Engineer: How can a nanobody grip a site on a Gammaproteobacteria diguanylate cyclase where greasy strand and helix side chains lie among loops with polar groups to satisfy?

The target sequence is: MQYVTTPPLSLIAIDLDHFKAINDQYNHQVGDAVLKEFVHLVQKLLRPSDLLSRTGGEEFAVLLPDTDLEEAGQIAERLRQRLEHCVLAVERQQIRVTISLGVAQYHHPNETIKDWFNSADTLLYRAKRNGRNRVEVEPH

The starting nanobody is: QVQLVESGGGLVQAGGSLRLSCAASGFTDEPLIQAWYRQAPGKEREWVAAIYWQFSGTKYADSVKGRFTISRDNAKNTVYLQMNSLKPEDTAVYYCYVFSGGGYWGQGTQVTVSA

The predicted pose of the binder on its target:
Amino acid sequence: MQYVTTPPLSLIAIDLDHFKAINDQYNHQVGDAVLKEFVHLVQKLLRPSDLLSRTGGEEFAVLLPDTDLEEAGQIAERLRQRLEHCVLAVERQQIRVTISLGVAQYHHPNETIKDWFNSADTLLYRAKRNGRNRVEVEPH
Amino acid sequence: QVQLVESGGGLVQAGGSLRLSCAASGFTDEPLIQAWYRQAPGKEREWVAAIYWQFSGTKYADSVKGRFTISRDNAKNTVYLQMNSLKPEDTAVYYCYVFSGGGYWGQGTQVTVSA
């Protein structure tokens, strides 16, 4: 049976918790290495269709095609847990870092792409205000 | 109004090549995603390859990596799927998909790969 529908599309906004403190405690070279190891670890957990992109200094986004809100929340929580339980070996240092994540699904047709990105960003900032090392998922 | 027209499908022997085209018109903004999906008889539609414009990335399903190449000709507003080393398992209806403020599908083009 063939069907034609708009596949669900979700976005995860990510920020590394206390990244400035890593730069301050060590240096920018260590901080850059932490970002590179973060990217490596996240890429291993994503599907071939998923796209990880850097949106700022320590800010990232994951674009999740064919992914509804519940699935995106599960992916985000898996990322959070993996980072929480991981020690990054970078520049002869052993560094622990956590991430905060905001998760939003695109709500066609009543939402613009900008509104969707802003929703994920707002949820990310809520995760940071609510204690960091957490996932905030869009309410219904 | 957004229109997507696929072409380039057909019958080909295993090991052969085909190039699918998806001509797009009616877009007001640059698309976020341009992709190909396929649906084999009795199976669900599956993602094959995509271009993510704002992120300058291309991605491929594991089953087609190294054999298929997605590309775009901006002058013709057309996305291509170059399919090499085709296998009978690649037999399917191939659908063009564009995300630009919403998801839009083409009507599909049949690809049949004979043993």

Analyst: It has to cover the nonpolar surface without leaving buried polar groups unpaired. Every structure and outcome here is computed, not measured. Numbering is sequential along each chain, not by an antibody scheme.

Engineer: Replacements are always in the binder. What about Gly103→Ser in CDR3, where glycine grazes the target's Thr6?

Analyst: Predicted binding is reduced, and no reliable pose emerges. The position may need glycine's flexibility or small size.

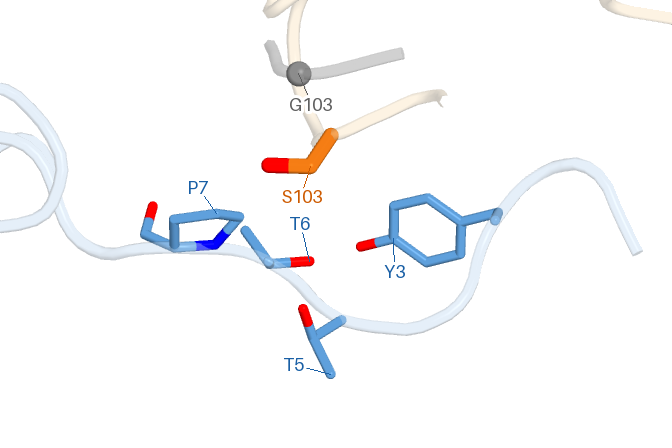
Gly103→Ser near target Tyr3, Thr5, Thr6 and Pro7, with the old side chain gray, the new one orange and target residues blue. Throughout, dashed lines are the polar contacts of just the one model drawn; the discussion ignores those that don't recur across predictions.

Engineer: And Gly101→Lys? That CDR3 glycine's backbone hydrogen-bonds to target Tyr106 and His108.

Analyst: The design is predicted to bind worse, with an uncertain placement. A long, charged side chain may fit poorly there.

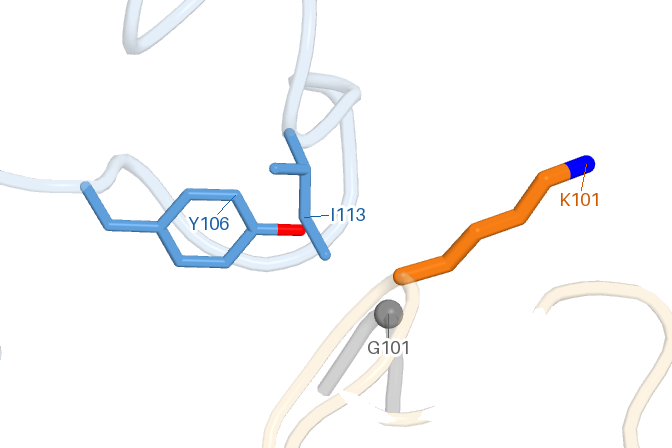
Gly101→Lys near target Tyr106 and Ile113.

Engineer: What does Gly103→Leu do, at that light contact with target Thr6?

Analyst: The modelled interaction gets weaker, again without a dependable pose. Both polar and greasy replacements lose, suggesting little tolerance for a side chain.

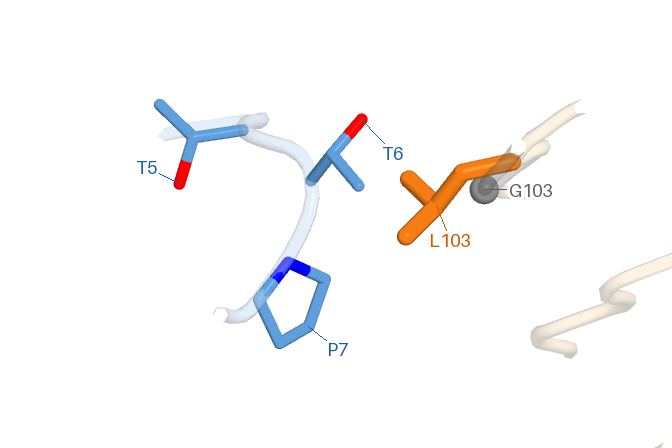
Gly103→Leu, laid onto the earlier pose, near target Thr5, Thr6 and Pro7.

Engineer: Take Tyr52→Trp + Phe55→Met in CDR2. Tyr52 hydrogen-bonds to the target's Ser49 backbone and touches Leu51, Leu63 and Pro65; Phe55 rests on Leu51, Ser53 and Leu63.

Analyst: The pair is predicted to impair binding, and the pose is unresolved. Losing either the hydroxyl or the phenyl ring's fit could be responsible.

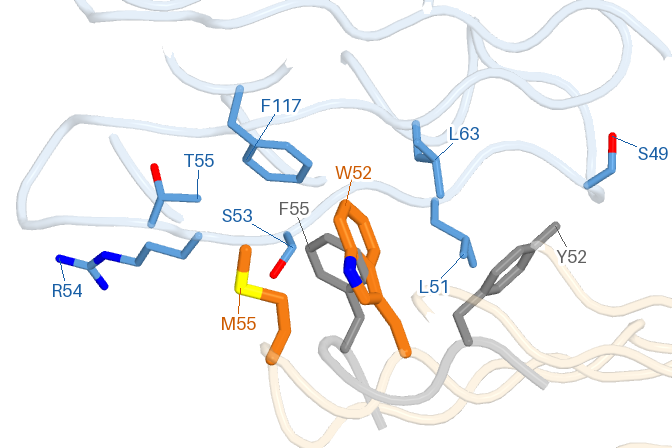
Tyr52→Trp + Phe55→Met near target Ser49, Leu51, Ser53, Arg54, Thr55, Leu63 and Phe117.

Engineer: In CDR1, Ile33 lies against the target's strand residues Leu9 and Leu63. How does Ile33→Tyr fare?

Analyst: Predicted binding is improved, and this becomes the working design. Tyr33 sits against target Pro65 instead, while binder Lys59 gains a hydrogen bond to the target's Asp50 backbone. Aromatic rings stack well on proline, which may explain the gain.

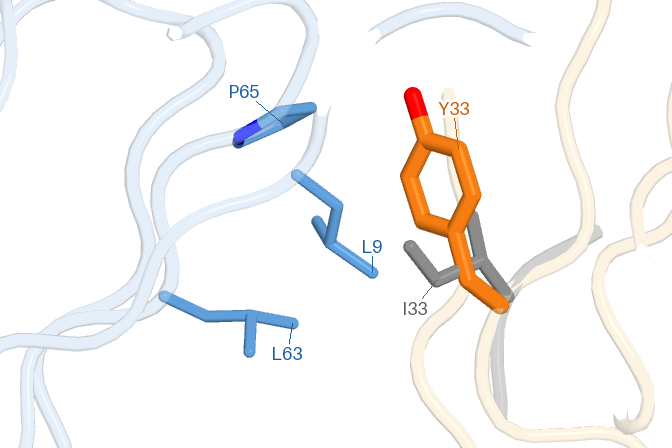
Ile33→Tyr near target Leu9, Leu63 and Pro65.

Engineer: CDR3's Tyr97 meets target Pro7. What about Tyr97→Trp?

Analyst: This is predicted to bind worse than the working design. No trustworthy pose is available, but the larger ring system may crowd the target's N-terminal stretch.

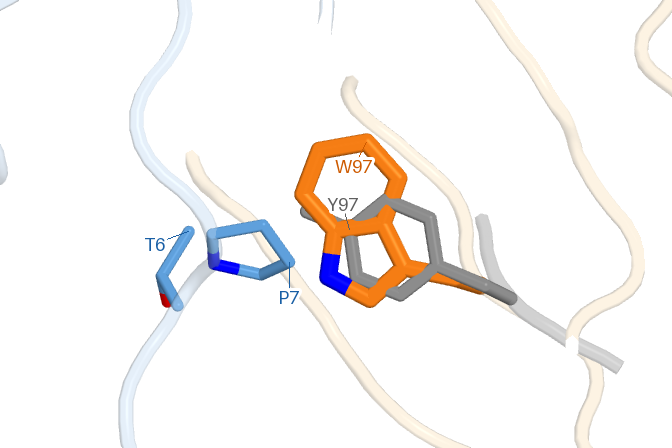
Tyr97→Trp near target Thr6 and Pro7.

Engineer: And Gln54→Arg in CDR2, where glutamine brushes target Phe117?

Analyst: The modelled interaction gets stronger, so Arg54 joins the working design. It only skims target Ile113, and binder Leu32 loses its contact with that residue. These contacts don't explain the gain.

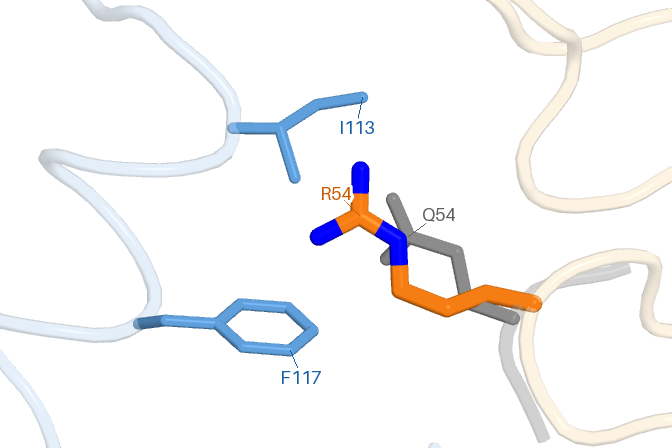
Gln54→Arg near target Ile113 and Phe117.

Engineer: Consider Gly57→Ala + Gly101→Asn. Gly57 in CDR2 has no lasting target contact; Gly101 makes those backbone bonds to target Tyr106 and His108.

Analyst: Predicted binding is greatly improved, and both enter the working design. Ala57 lightly meets target Leu51. Asn101 lies against the target's helical Ile113 and hydrogen-bonds to its backbone. Binder Gly102 now bonds through its backbone to target Tyr106, and Leu32 regains Ile113, though Phe55 and Trp105 lose target Phe117 and Tyr3, respectively. A short amide suits an exposed backbone group, so Asn101 may anchor the loop, but neither replacement can take sole credit.

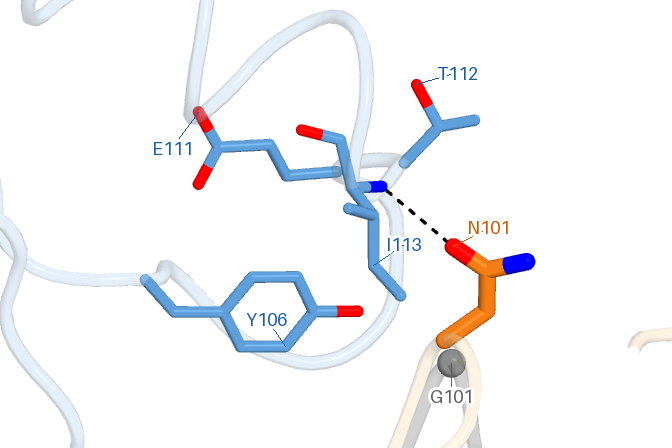
Gly101→Asn near target Tyr106, Glu111, Thr112 and Ile113.

Engineer: What about Phe99→Trp + Gly102→Ser in CDR3? Phe99 nestles among target Leu9, Tyr106, His108, Ile113 and Trp116, and Gly102 has its bond to Tyr106.

Analyst: That design is predicted to bind much worse. Trp99 keeps Leu9, Tyr106 and Ile113 but loses His108 and Trp116. Ser102 touches and hydrogen-bonds to His108, while Asn101 loses its hold on Ile113. Added bulk at either position may displace the loop.

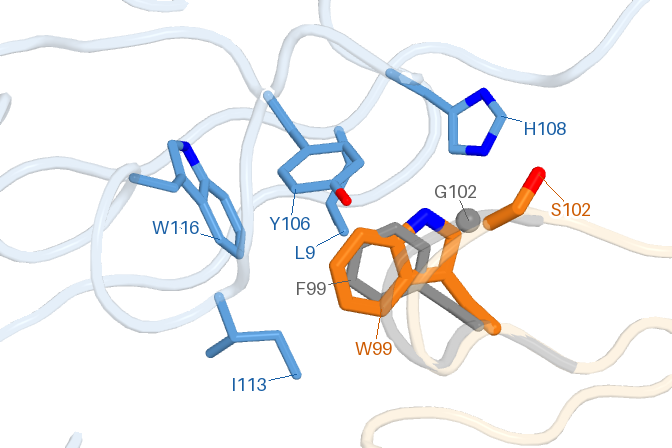
Phe99→Trp + Gly102→Ser near target Leu9, Tyr106, His108, Ile113 and Trp116.

Engineer: Trp53 in CDR2 makes no consistent target contact. What does Trp53→Ile do?

Analyst: Predicted binding is essentially unchanged, and Trp53 stays. Ile53 is also out of contact, which probably explains the indifference. Binder Leu32 picks up target Phe117, and Asn101 picks up Thr112, without evident benefit.

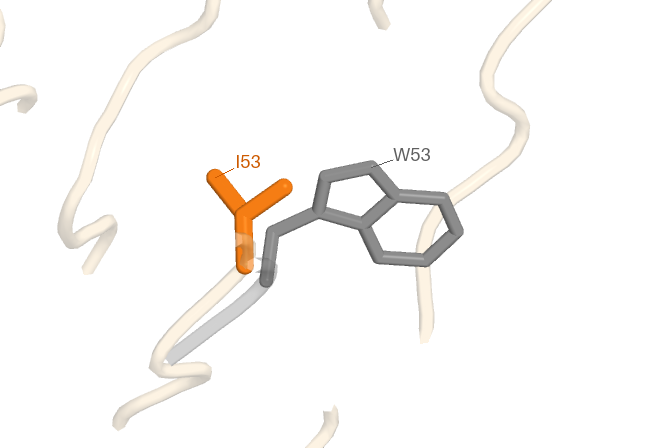
Trp53→Ile, with no target residue close enough to draw.

Engineer: And Arg54→Tyr + Phe55→Leu? The binder's Arg54 skims target Ile113, while Phe55 covers Leu51, Ser53 and Leu63.

Analyst: The modelled interaction gets far weaker. Tyr54 just reaches target Ser53, Leu55 has no stable contact, and Asn101 lets go of Ile113. Uncovering the strand surface is a plausible cause, although the replacements can't be separated.

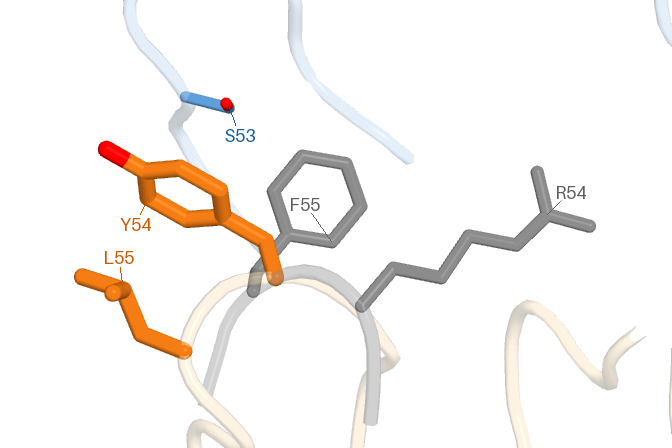
Arg54→Tyr + Phe55→Leu near target Ser53, with the old binder laid onto the new pose.

Engineer: How about Tyr33→Leu, replacing the ring on target Pro65?

Analyst: Predicted binding is reduced. Leu33 makes only glancing contact with Pro65, and new contacts from binder Arg45 to target Val4 and from Lys59 to Ser49 don't compensate. Tyrosine outdoes both isoleucine and leucine here, probably through its reach and flat face.

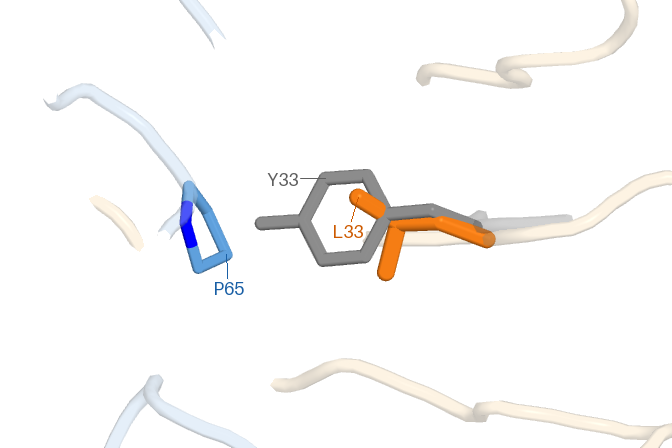
Tyr33→Leu near target Pro65.

Engineer: Phe99→Tyr adds a hydroxyl to the ring among target Leu9, Tyr106, His108, Ile113 and Trp116. What happens?

Analyst: It is predicted to impair binding severely. Tyr99 touches Thr6, Leu9 and Tyr106, losing His108, Ile113 and Trp116. Binder Asn101 and Gly102 lose their hydrogen bonds too. The pocket probably can't accommodate the extra length or polarity, so the loop shifts.

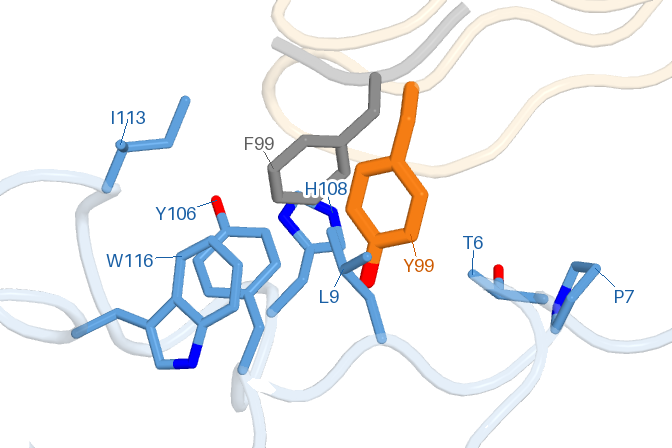
Phe99→Tyr near target Thr6, Pro7, Leu9, Tyr106, His108, Ile113 and Trp116.

Engineer: What of Tyr97→Phe + Phe99→Leu, changing the rings on target Pro7 and in that pocket?

Analyst: Predicted binding is about the same, so the working design stands. Phe97 meets Thr6 and Pro7; Leu99 keeps Tyr106, Ile113 and Trp116. Binder Tyr33 takes up target Leu9, Leu32 gains Phe117 and Arg45 gains Tyr3. Binder Trp105 loses Val4, and Asn101 stops nestling against Ile113 but keeps its hydrogen bond. Smaller nonpolar residues seem tolerated, at least together.

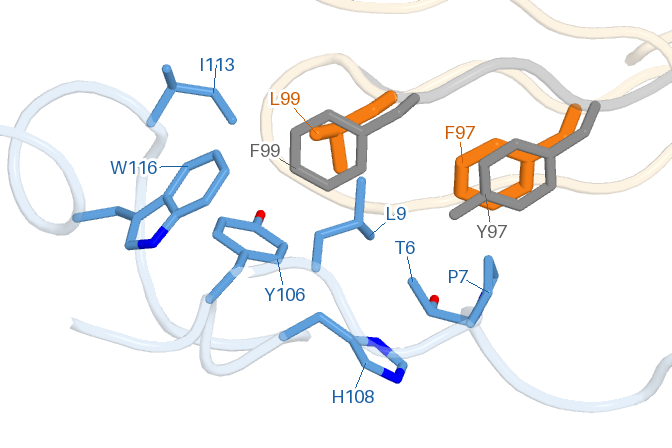
Tyr97→Phe + Phe99→Leu near target Thr6, Pro7, Leu9, Tyr106, His108, Ile113 and Trp116.

Engineer: Leu32 in CDR1 contacts target Leu63, Ile113 and Trp116. What about Leu32→Phe?

Analyst: The modelled interaction holds steady, and Leu32 remains. Phe32 keeps those partners and adds Phe117. Leucine may already cover the useful part of this patch.

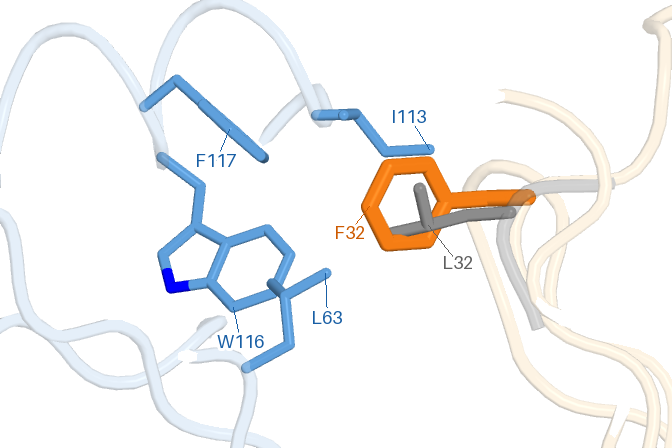
Leu32→Phe near target Leu63, Ile113, Trp116 and Phe117.

Engineer: And Leu32→Arg, against the same target residues?

Analyst: The design is predicted to bind far worse and has no credible pose. Burying a charge among nonpolar side chains is the likely cost.

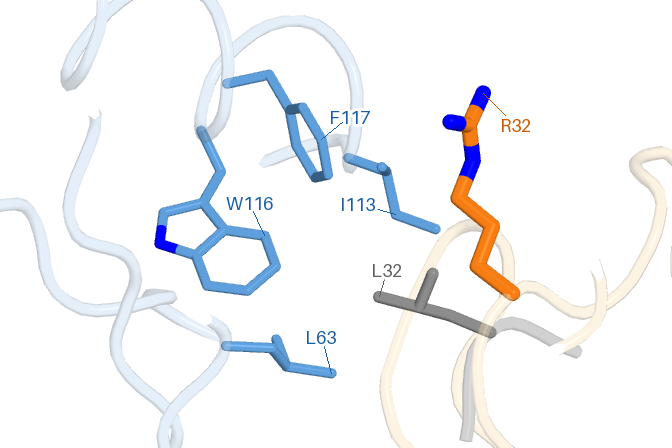
Leu32→Arg near target Leu63, Ile113, Trp116 and Phe117.

Engineer: What does Asn101→Leu do, given asparagine's contact and hydrogen bond with target Ile113?

Analyst: Predicted binding is reduced. Leu101 merely grazes target Tyr106, and binder Gly102 loses its bond there. Leucine is similar in size but has no side-chain hydrogen-bonding group, suggesting that the amide matters.

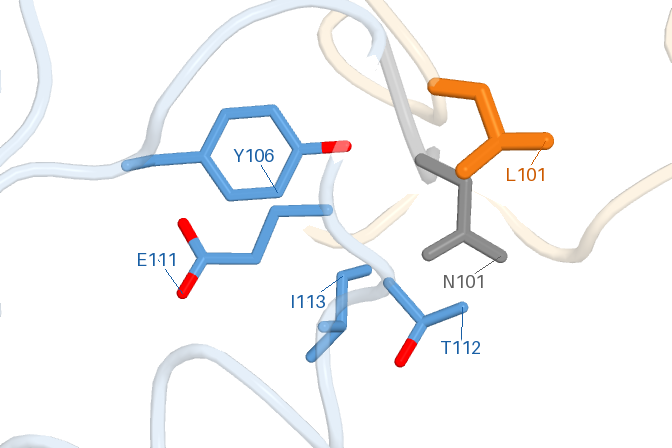
Asn101→Leu near target Tyr106, Glu111, Thr112 and Ile113.

Engineer: Which design is best overall?

Analyst: The one carrying Ile33→Tyr + Gln54→Arg + Gly57→Ala + Gly101→Asn. It is predicted to bind far better than the start, with a confidently modelled interface.

Its sequence is: QVQLVESGGGLVQAGGSLRLSCAASGFTDEPLYQAWYRQAPGKEREWVAAIYWRFSATKYADSVKGRFTISRDNAKNTVYLQMNSLKPEDTAVYYCYVFSNGGYWGQGTQVTVSA

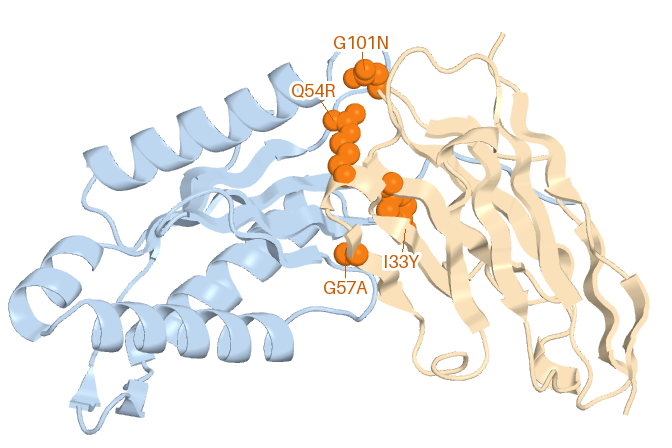
The final complex, with the target pale blue, the binder pale orange and side chains that differ from the start as orange spheres.

Engineer: So what does this target want from a binder?

Analyst: The predictions favor nonpolar residues at binder positions 32 and 99, against target Ile113 and Trp116. Leucine or phenylalanine suits 32; phenylalanine suits 99, with leucine tolerated alongside Phe97. They favor tyrosine at 33 against target Pro65, and keeping Tyr52 and Phe55 over target Leu51 and Leu63, though those two change only in paired replacements. CDR3 does best with a single ring at 97, a short amide at 101 for the target's Ile113 backbone, and glycines at 102 and 103, the evidence for 102 being indirect. Arg54 is favored for unclear reasons, and Ala57 comes with Asn101.

The framework's Tyr37, Trp47 and Trp105, never varied, hold target Asp66, Pro48 and Ser49, and the N-terminal stretch, respectively. The predictions argue against charge at 32, a longer or more polar ring at 99, tryptophan at 97, lysine or leucine at 101, and serine or leucine at 103.